# Mutating an antibody Fv against a Vibrionales DUF7674 protein

Target, a DUF7674 domain-containing protein from Vibrionales, possibly a single domain of it: MFFEEKMKISPSEVLPAFVDIYPDYREHFIKEADYWIDEKGAISVHSLFSIFSSLVVERFLLGEYEKSEELFGFIDLAIKVGDKEVSNAACTCFVENLVNIASTKTDFELSHFWSLLGPLATEFADNYMAENF

Starting antibody Fv: VH: DVQLQESGPSLVKPSQTLSLTCSVTGDSSTRNVVSWIRKFPGNRLEYMGYVKNPGKTVYNPSLKSRISITRDTSKNQYYLDLNSVTTEDTATYYCANLDVGYWGQGTLVTVSA VL: DIVLTQSPATLSVTPGNSVSLSCRASQSIHSFLHWYQQKSHESPRLLIKYAKRLESGIPSRFRGRGRGTRFRLSINSVETEDFGMYFCQQAFSSFKTFGGGTKLEIK

Co-folded model of the target and the binder:
Amino acid sequence: MFFEEKMKISPSEVLPAFVDIYPDYREHFIKEADYWIDEKGAISVHSLFSIFSSLVVERFLLGEYEKSEELFGFIDLAIKVGDKEVSNAACTCFVENLVNIASTKTDFELSHFWSLLGPLATEFADNYMAENF
Amino acid sequence: DVQLQESGPSLVKPSQTLSLTCSVTGDSSTRNVVSWIRKFPGNRLEYMGYVKNPGKTVYNPSLKSRISITRDTSKNQYYLDLNSVTTEDTATYYCANLDVGYWGQGTLVTVSA
Amino acid sequence: DIVLTQSPATLSVTPGNSVSLSCRASQSIHSFLHWYQQKSHESPRLLIKYAKRLESGIPSRFRGRGRGTRFRLSINSVETEDFGMYFCQQAFSSFKTFGGGTKLEIK
């Protein structure tokens, strides 16, 4: 996966990037299309990143950590060079949601995500916890 | 409601093995991670270790040669074995899920000849 | 190992006054610090998770602050039921550790 040198990551690039990391989810997103694309073909990146966060928590609860470095590298890249909508969704619909969902799971150590987050996501998560926890 | 309850002997002789049981009732979420903590005379808390599903353990390095924490998922019970005890192992022993802050009531174990 | 240093070891206070307890970590634990109260003959009671989040049922006179390596627990207008031991616990690493405790006692 090669995202450097791009001026911005657009909404249409978000799902392909995630599926490149986890190809097995391709059919999931096809079946769940009504949650992230409307009748006119407009993509909701907020819905996509929200779904991504839920799937990632479920994987980690099962002890499945493969490609975590690649995933969180993508999240940091989306924060850094995503367009306004993509960058915002990566923070508010992925990172914040990941923290919120994981914090409700009593069989999971929330701090484990801090070992996996990239620097930009860590900064956002730290500020989010300090202001809202 | 979730409850943790310690059980076992209150008196153990030096050089013997201290064996305690933690019984967990209620919500299954506390059954995935059980920690053992002890409180010495003088109010110092010492984390001893944990066991979590599917059986991963982490032990306090100072106890690693003497401690074993195990589980029986069919009984929802967790076990602490501390070998070769001395009078310095006299403490109140707790089982707990530290992620949610649920603690057992504690059991005082005295190590004395 | 992450070492937590609590200070002072003992804090004497007249009810109605306010106090602040300190916990310092040997390395950054971000916001992963919990505060417990333990009264005589009771199990530890979780007061605050994640440095600042007050647990359900804990009076609002308790307030947690800090992140990184420096943390404080404040009790505004101490009440007689507040006397006892206070412990900080780091929840950042898999191997948890506790501070040495602060005894809050009546002056």

All structures and binding effects described here were predicted by computation, and none was measured. Antibody residues are marked HC (heavy chain) or LC (light chain) and numbered sequentially along each chain; unmarked residues belong to the target.

The site comprised a loop from T104 to E109 and a largely helical surface bearing L110, W114, M129 and, at the chain's end, F133. In the starting design, the first incumbent, LC F32, LC Y50 and LC F92 covered this hydrophobic surface. HC V100 lay against T106, and LC K96 formed a salt bridge with E109.

## LC H30A, Y50L, K52F and S94R

For this mutant, binding to the target probably deteriorated sharply. In CDR-L1, LC H30 had rested on W114 and hydrogen-bonded to D126. In CDR-L2, LC Y50 had covered L110, M129 and F133, while LC K52 had bonded to the A130 backbone. LC S94, in CDR-L3, had only grazed E109.

The mutant could not be placed reliably. Alanine and phenylalanine side chains cannot form hydrogen bonds, and leucine offers less surface than tyrosine, so several losses may have added up.

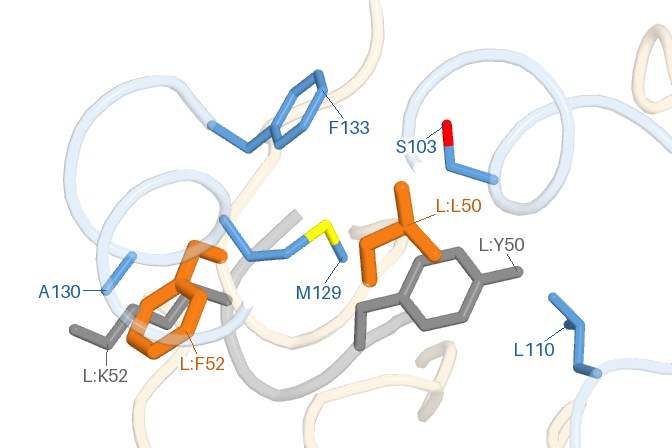
LC Y50L and K52F near S103, L110, M129, A130 and F133, with old side chains gray, new ones orange and target residues blue. The close-ups each come from a single predicted structure, whose polar contacts are dashed; some don't hold up in repeat predictions, and the text doesn't count them.

## HC D99N with LC A91Y, F92I and S94T

With these mutations, binding held roughly steady in the model, and the incumbent stayed. HC D99, in CDR-H3, had scarcely reached T106, whereas asparagine hydrogen-bonded to the backbone of T106 and F108. LC Y91 kept alanine's backbone bond to S111 and added packing against E109. LC I92 still met W114 but lost the backbone bond to S111, and LC T94 made no lasting contact. Gains and losses may have cancelled.

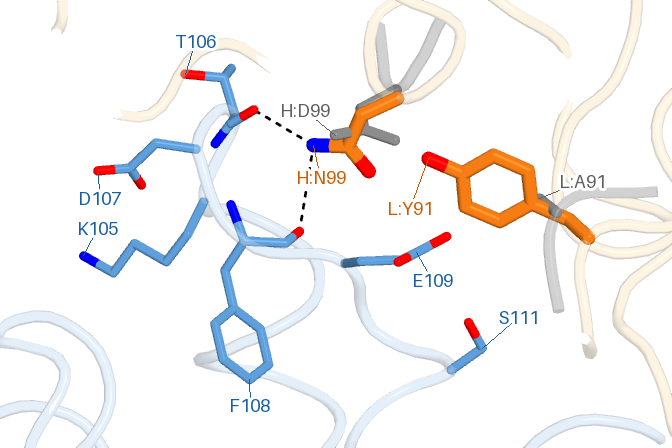
HC D99N and LC A91Y beside target residues K105 to E109 and S111.

## LC F92K and S93R

When these CDR-L3 mutations entered the incumbent, predicted binding declined. LC F92 had packed against W114 and bonded through its backbone to S111; lysine merely brushed S111. LC R93, like the serine before it, hardly reached E109. The likeliest cost was the loss of a hydrophobic partner for the tryptophan ring.

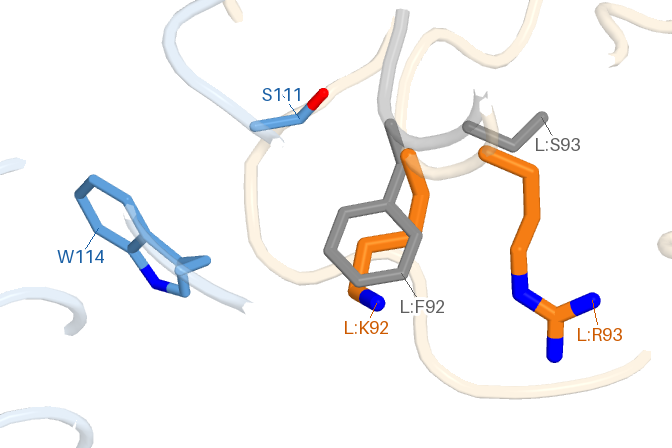
LC F92K and S93R with target residues S111 and W114.

## LC Y50V and F92T

This mutant probably bound far less well, and no dependable pose emerged. Both mutations replaced an aromatic ring with a short, branched side chain. Valine presumably could not span L110, M129 and F133 as LC Y50 had, nor threonine cover W114 as LC F92 had.

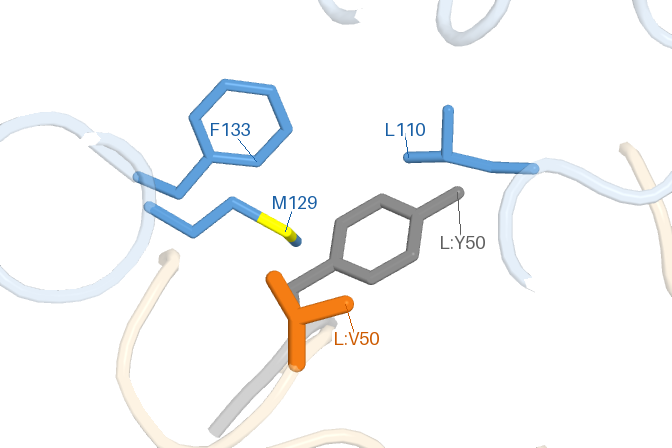
LC Y50V, laid onto the incumbent's pose, near L110, M129 and F133.

## LC F32L and R53K

Modelled binding dropped steeply with this pair. LC F32, in CDR-L1, had contacted L110, S111, W114 and M129, and LC R53, in CDR-L2, had lain against F133. Leucine preserved hydrophobicity and lysine preserved charge, but each gave up a flat group suited to packing on a ring. With no reliable pose, the two effects could not be separated.

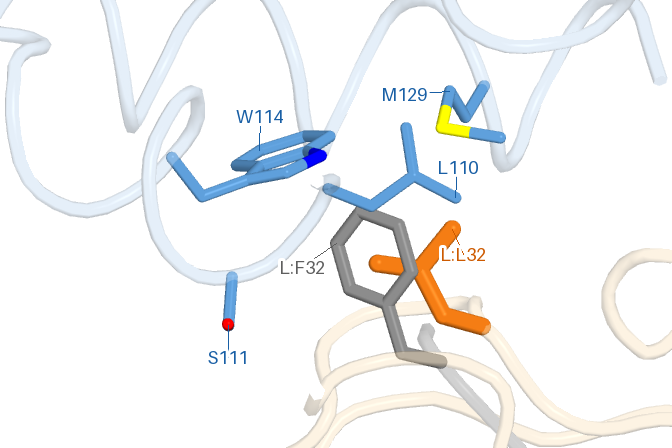
LC F32L among L110, S111, W114 and M129.

## LC F32G and S93R

Once these mutations were introduced, predicted binding fell heavily and the pose became uncertain. Glycine removed the entire side chain at LC 32, probably leaving a gap over L110 and W114 and loosening the CDR. LC S93 had little contact to lose, although a contribution from arginine could not be excluded.

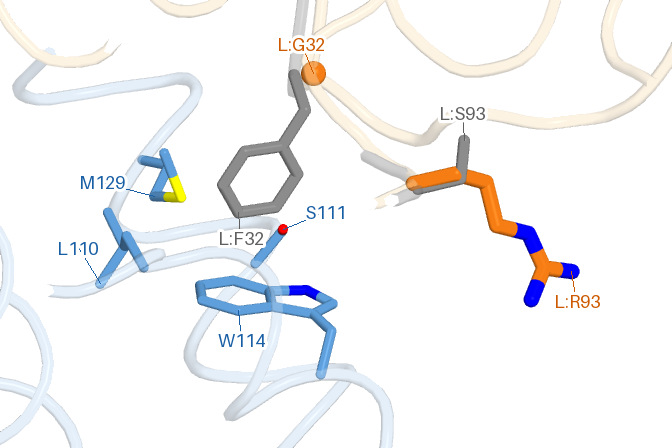
LC F32G and S93R, laid onto the incumbent's pose, with L110, S111, W114 and M129.

## HC S29L, N97W and D99N with LC S94N

For this mutant, binding probably improved, and it became the incumbent. In CDR-H3, HC N97 had made no stable contact, but tryptophan packed against T106. HC N99 again bonded to the backbone of T106 and F108. Unlike aspartate, asparagine can donate hydrogen bonds, and it brings no negative charge toward D107 and E109.

HC L29, in CDR-H1, and LC N94 lost the faint contacts of the original serines. The gain therefore seemed to come from CDR-H3, though no single mutation was isolated.

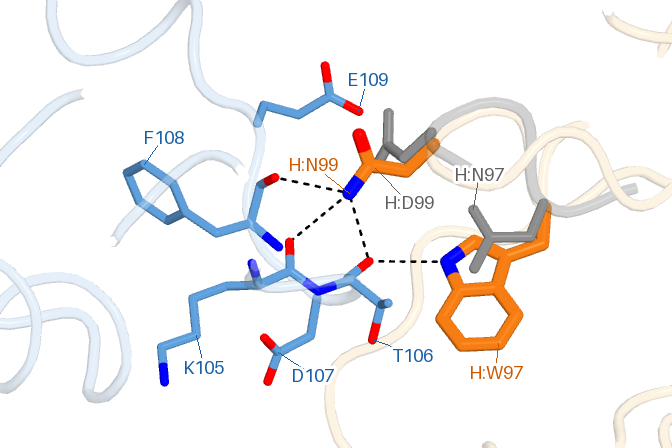
HC D99N and N97W against target residues K105 to E109.

## LC R53V and A91V

Binding dropped with these two valines, according to the model. LC V53 still touched F133, and LC V91 kept the backbone bond to S111, but HC N99 lost its bond to the T106 backbone. The local contacts did not explain the decline; a small shift of the whole Fv might have.

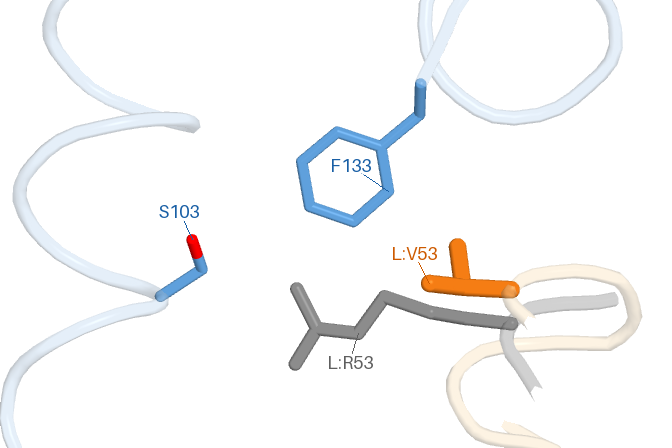
LC R53V near S103 and F133.

## HC N99Q with LC S31D, F32I and R53K

When this set was added to the incumbent, predicted binding declined severely, leaving no trustworthy pose. Glutamine lengthened HC 99, possibly moving its amide out of register with the T106 and F108 backbone. LC S31D put a charge against hydrophobic M129. LC F32I altered the shape facing L110 and W114, and LC R53K removed the guanidinium group near F133. Any of these could have contributed.

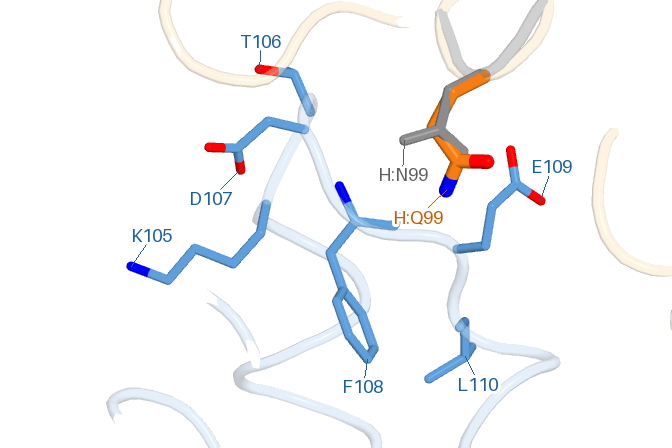
HC N99Q, laid onto the incumbent's pose, beside target residues K105 to L110.

## LC H30R, F32Y, Y50F and R53Y

Binding of this mutant probably deteriorated greatly, and its placement was unresolved. Arginine may have fitted poorly where LC H30 met W114 and D126. LC F32Y added a hydroxyl in largely nonpolar surroundings, LC Y50F removed one near L110, and LC R53Y changed the partner of F133. Keeping aromatic rings was apparently not enough.

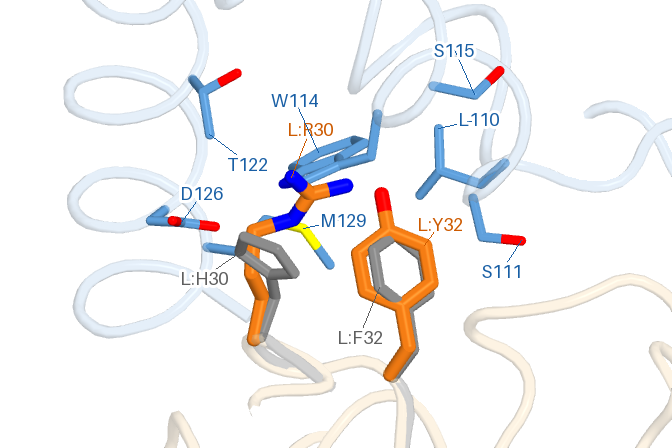
LC F32Y and H30R, laid onto the incumbent's pose, with L110, S111, W114, S115, T122, D126 and M129.

## LC R53I and A91Y

With this pair, modelled binding fell sharply and no convincing pose remained. LC A91Y had been accommodated earlier, among different mutations, so suspicion fell more on LC R53I. A branched hydrocarbon may have been a poor substitute for the long, flat-ended arginine against F133.

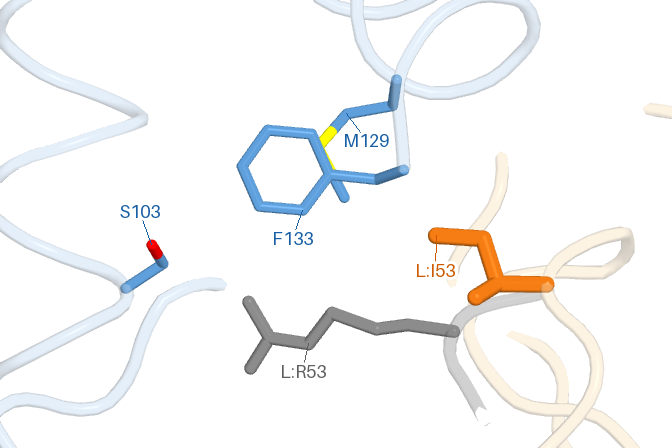
LC R53I near S103, M129 and F133.

## HC L29V and LC F32L

When these mutations were made in the incumbent, predicted binding improved, and the mutant took its place. Neither residue at HC 29 held a steady contact. LC L32 retained packing on L110 and W114 but gave up S111 and M129.

Elsewhere, HC N99 gained packing on E109 and HC V100 on K105, while framework residue LC K49 bonded to the T104 backbone. HC R31 lost its contacts with L61 and D107, and LC K52 its packing on A130. The smaller leucine may have let the Fv settle toward the loop. Its earlier poor showing could thus have reflected LC R53K or the different background.

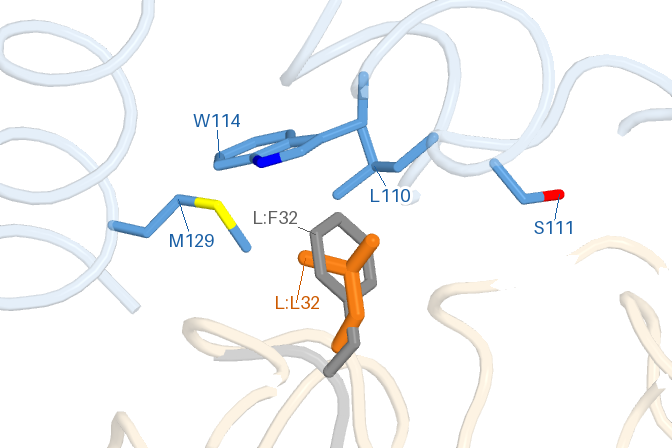
LC F32L among L110, S111, W114 and M129.

## LC A91L and S93A

For this mutant, binding probably weakened drastically, and the pose was uncertain. Both original residues had only skimmed S111, so lost contacts did not explain the result. Simple bulk was also an incomplete explanation, since tyrosine had once fitted at LC 91.

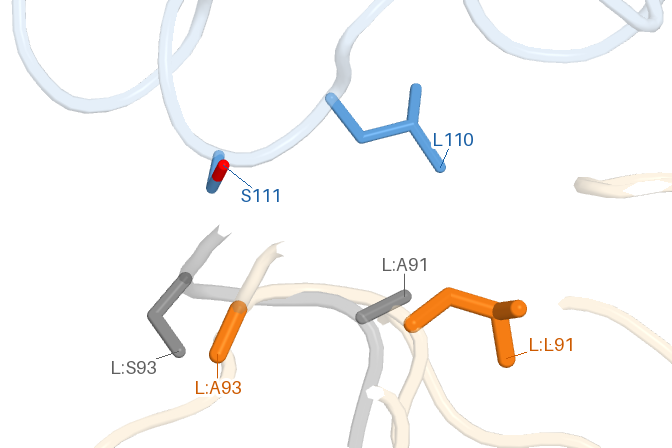
LC A91L and S93A near L110 and S111.

## LC R53S and S93D

Here modelled binding dropped steeply, again without a reliable pose. Serine was probably too short to replace LC R53 against F133. LC S93 had only grazed S111, but aspartate there added negative charge near an already acidic site.

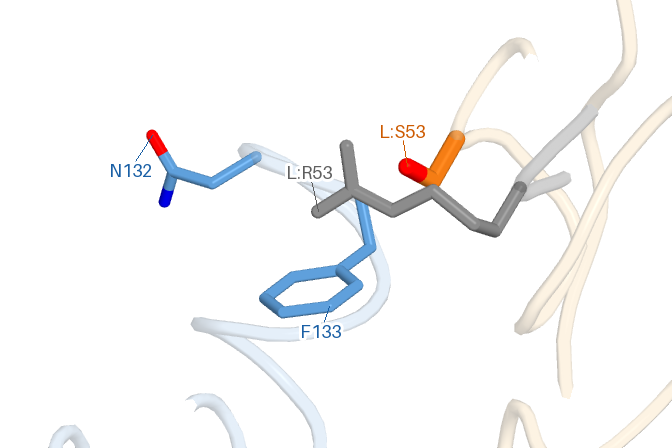
LC R53S near N132 and F133.

## The final design

The best design carried HC S29V, N97W and D99N with LC F32L and S94N. It was predicted to bind far better than the start, with a confidently modelled interface.

Final sequence: VH: DVQLQESGPSLVKPSQTLSLTCSVTGDSVTRNVVSWIRKFPGNRLEYMGYVKNPGKTVYNPSLKSRISITRDTSKNQYYLDLNSVTTEDTATYYCAWLNVGYWGQGTLVTVSA VL: DIVLTQSPATLSVTPGNSVSLSCRASQSIHSLLHWYQQKSHESPRLLIKYAKRLESGIPSRFRGRGRGTRFRLSINSVETEDFGMYFCQQAFSNFKTFGGGTKLEIK

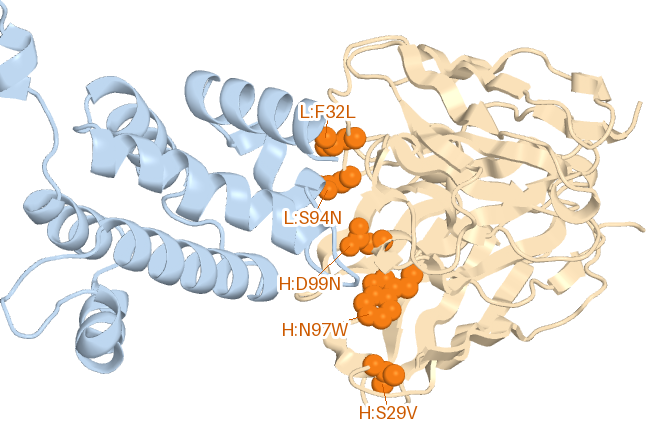
The final complex, with the target pale blue, the binder pale orange and side chains that differ from the start as orange spheres.

## What the target wants from a binder

At the T104–E109 loop, the predictions favored a large aromatic at HC 97, which finally packed on and hydrogen-bonded to D107, and a short neutral amide at HC 99 to engage the backbone. HC V100 supplied packing, LC K49 a backbone bond, and LC K96 a positive charge for E109.

On the helical surface, they favored hydrophobic cover: leucine at LC 32 for L110 and W114, phenylalanine at LC 92 for W114, and tyrosine at LC 50 for L110, M129 and F133. LC H30, LC K52 and LC R67 provided hydrogen bonds around D126 and A130, and LC R53 packed on F133.

Every mutant that replaced LC H30, LC Y50 or LC R53 fared worse, as did those with glycine at LC 32 or a polar residue at LC 92. These changes always came with others, so the predictions argued for avoiding them without establishing the cost of each.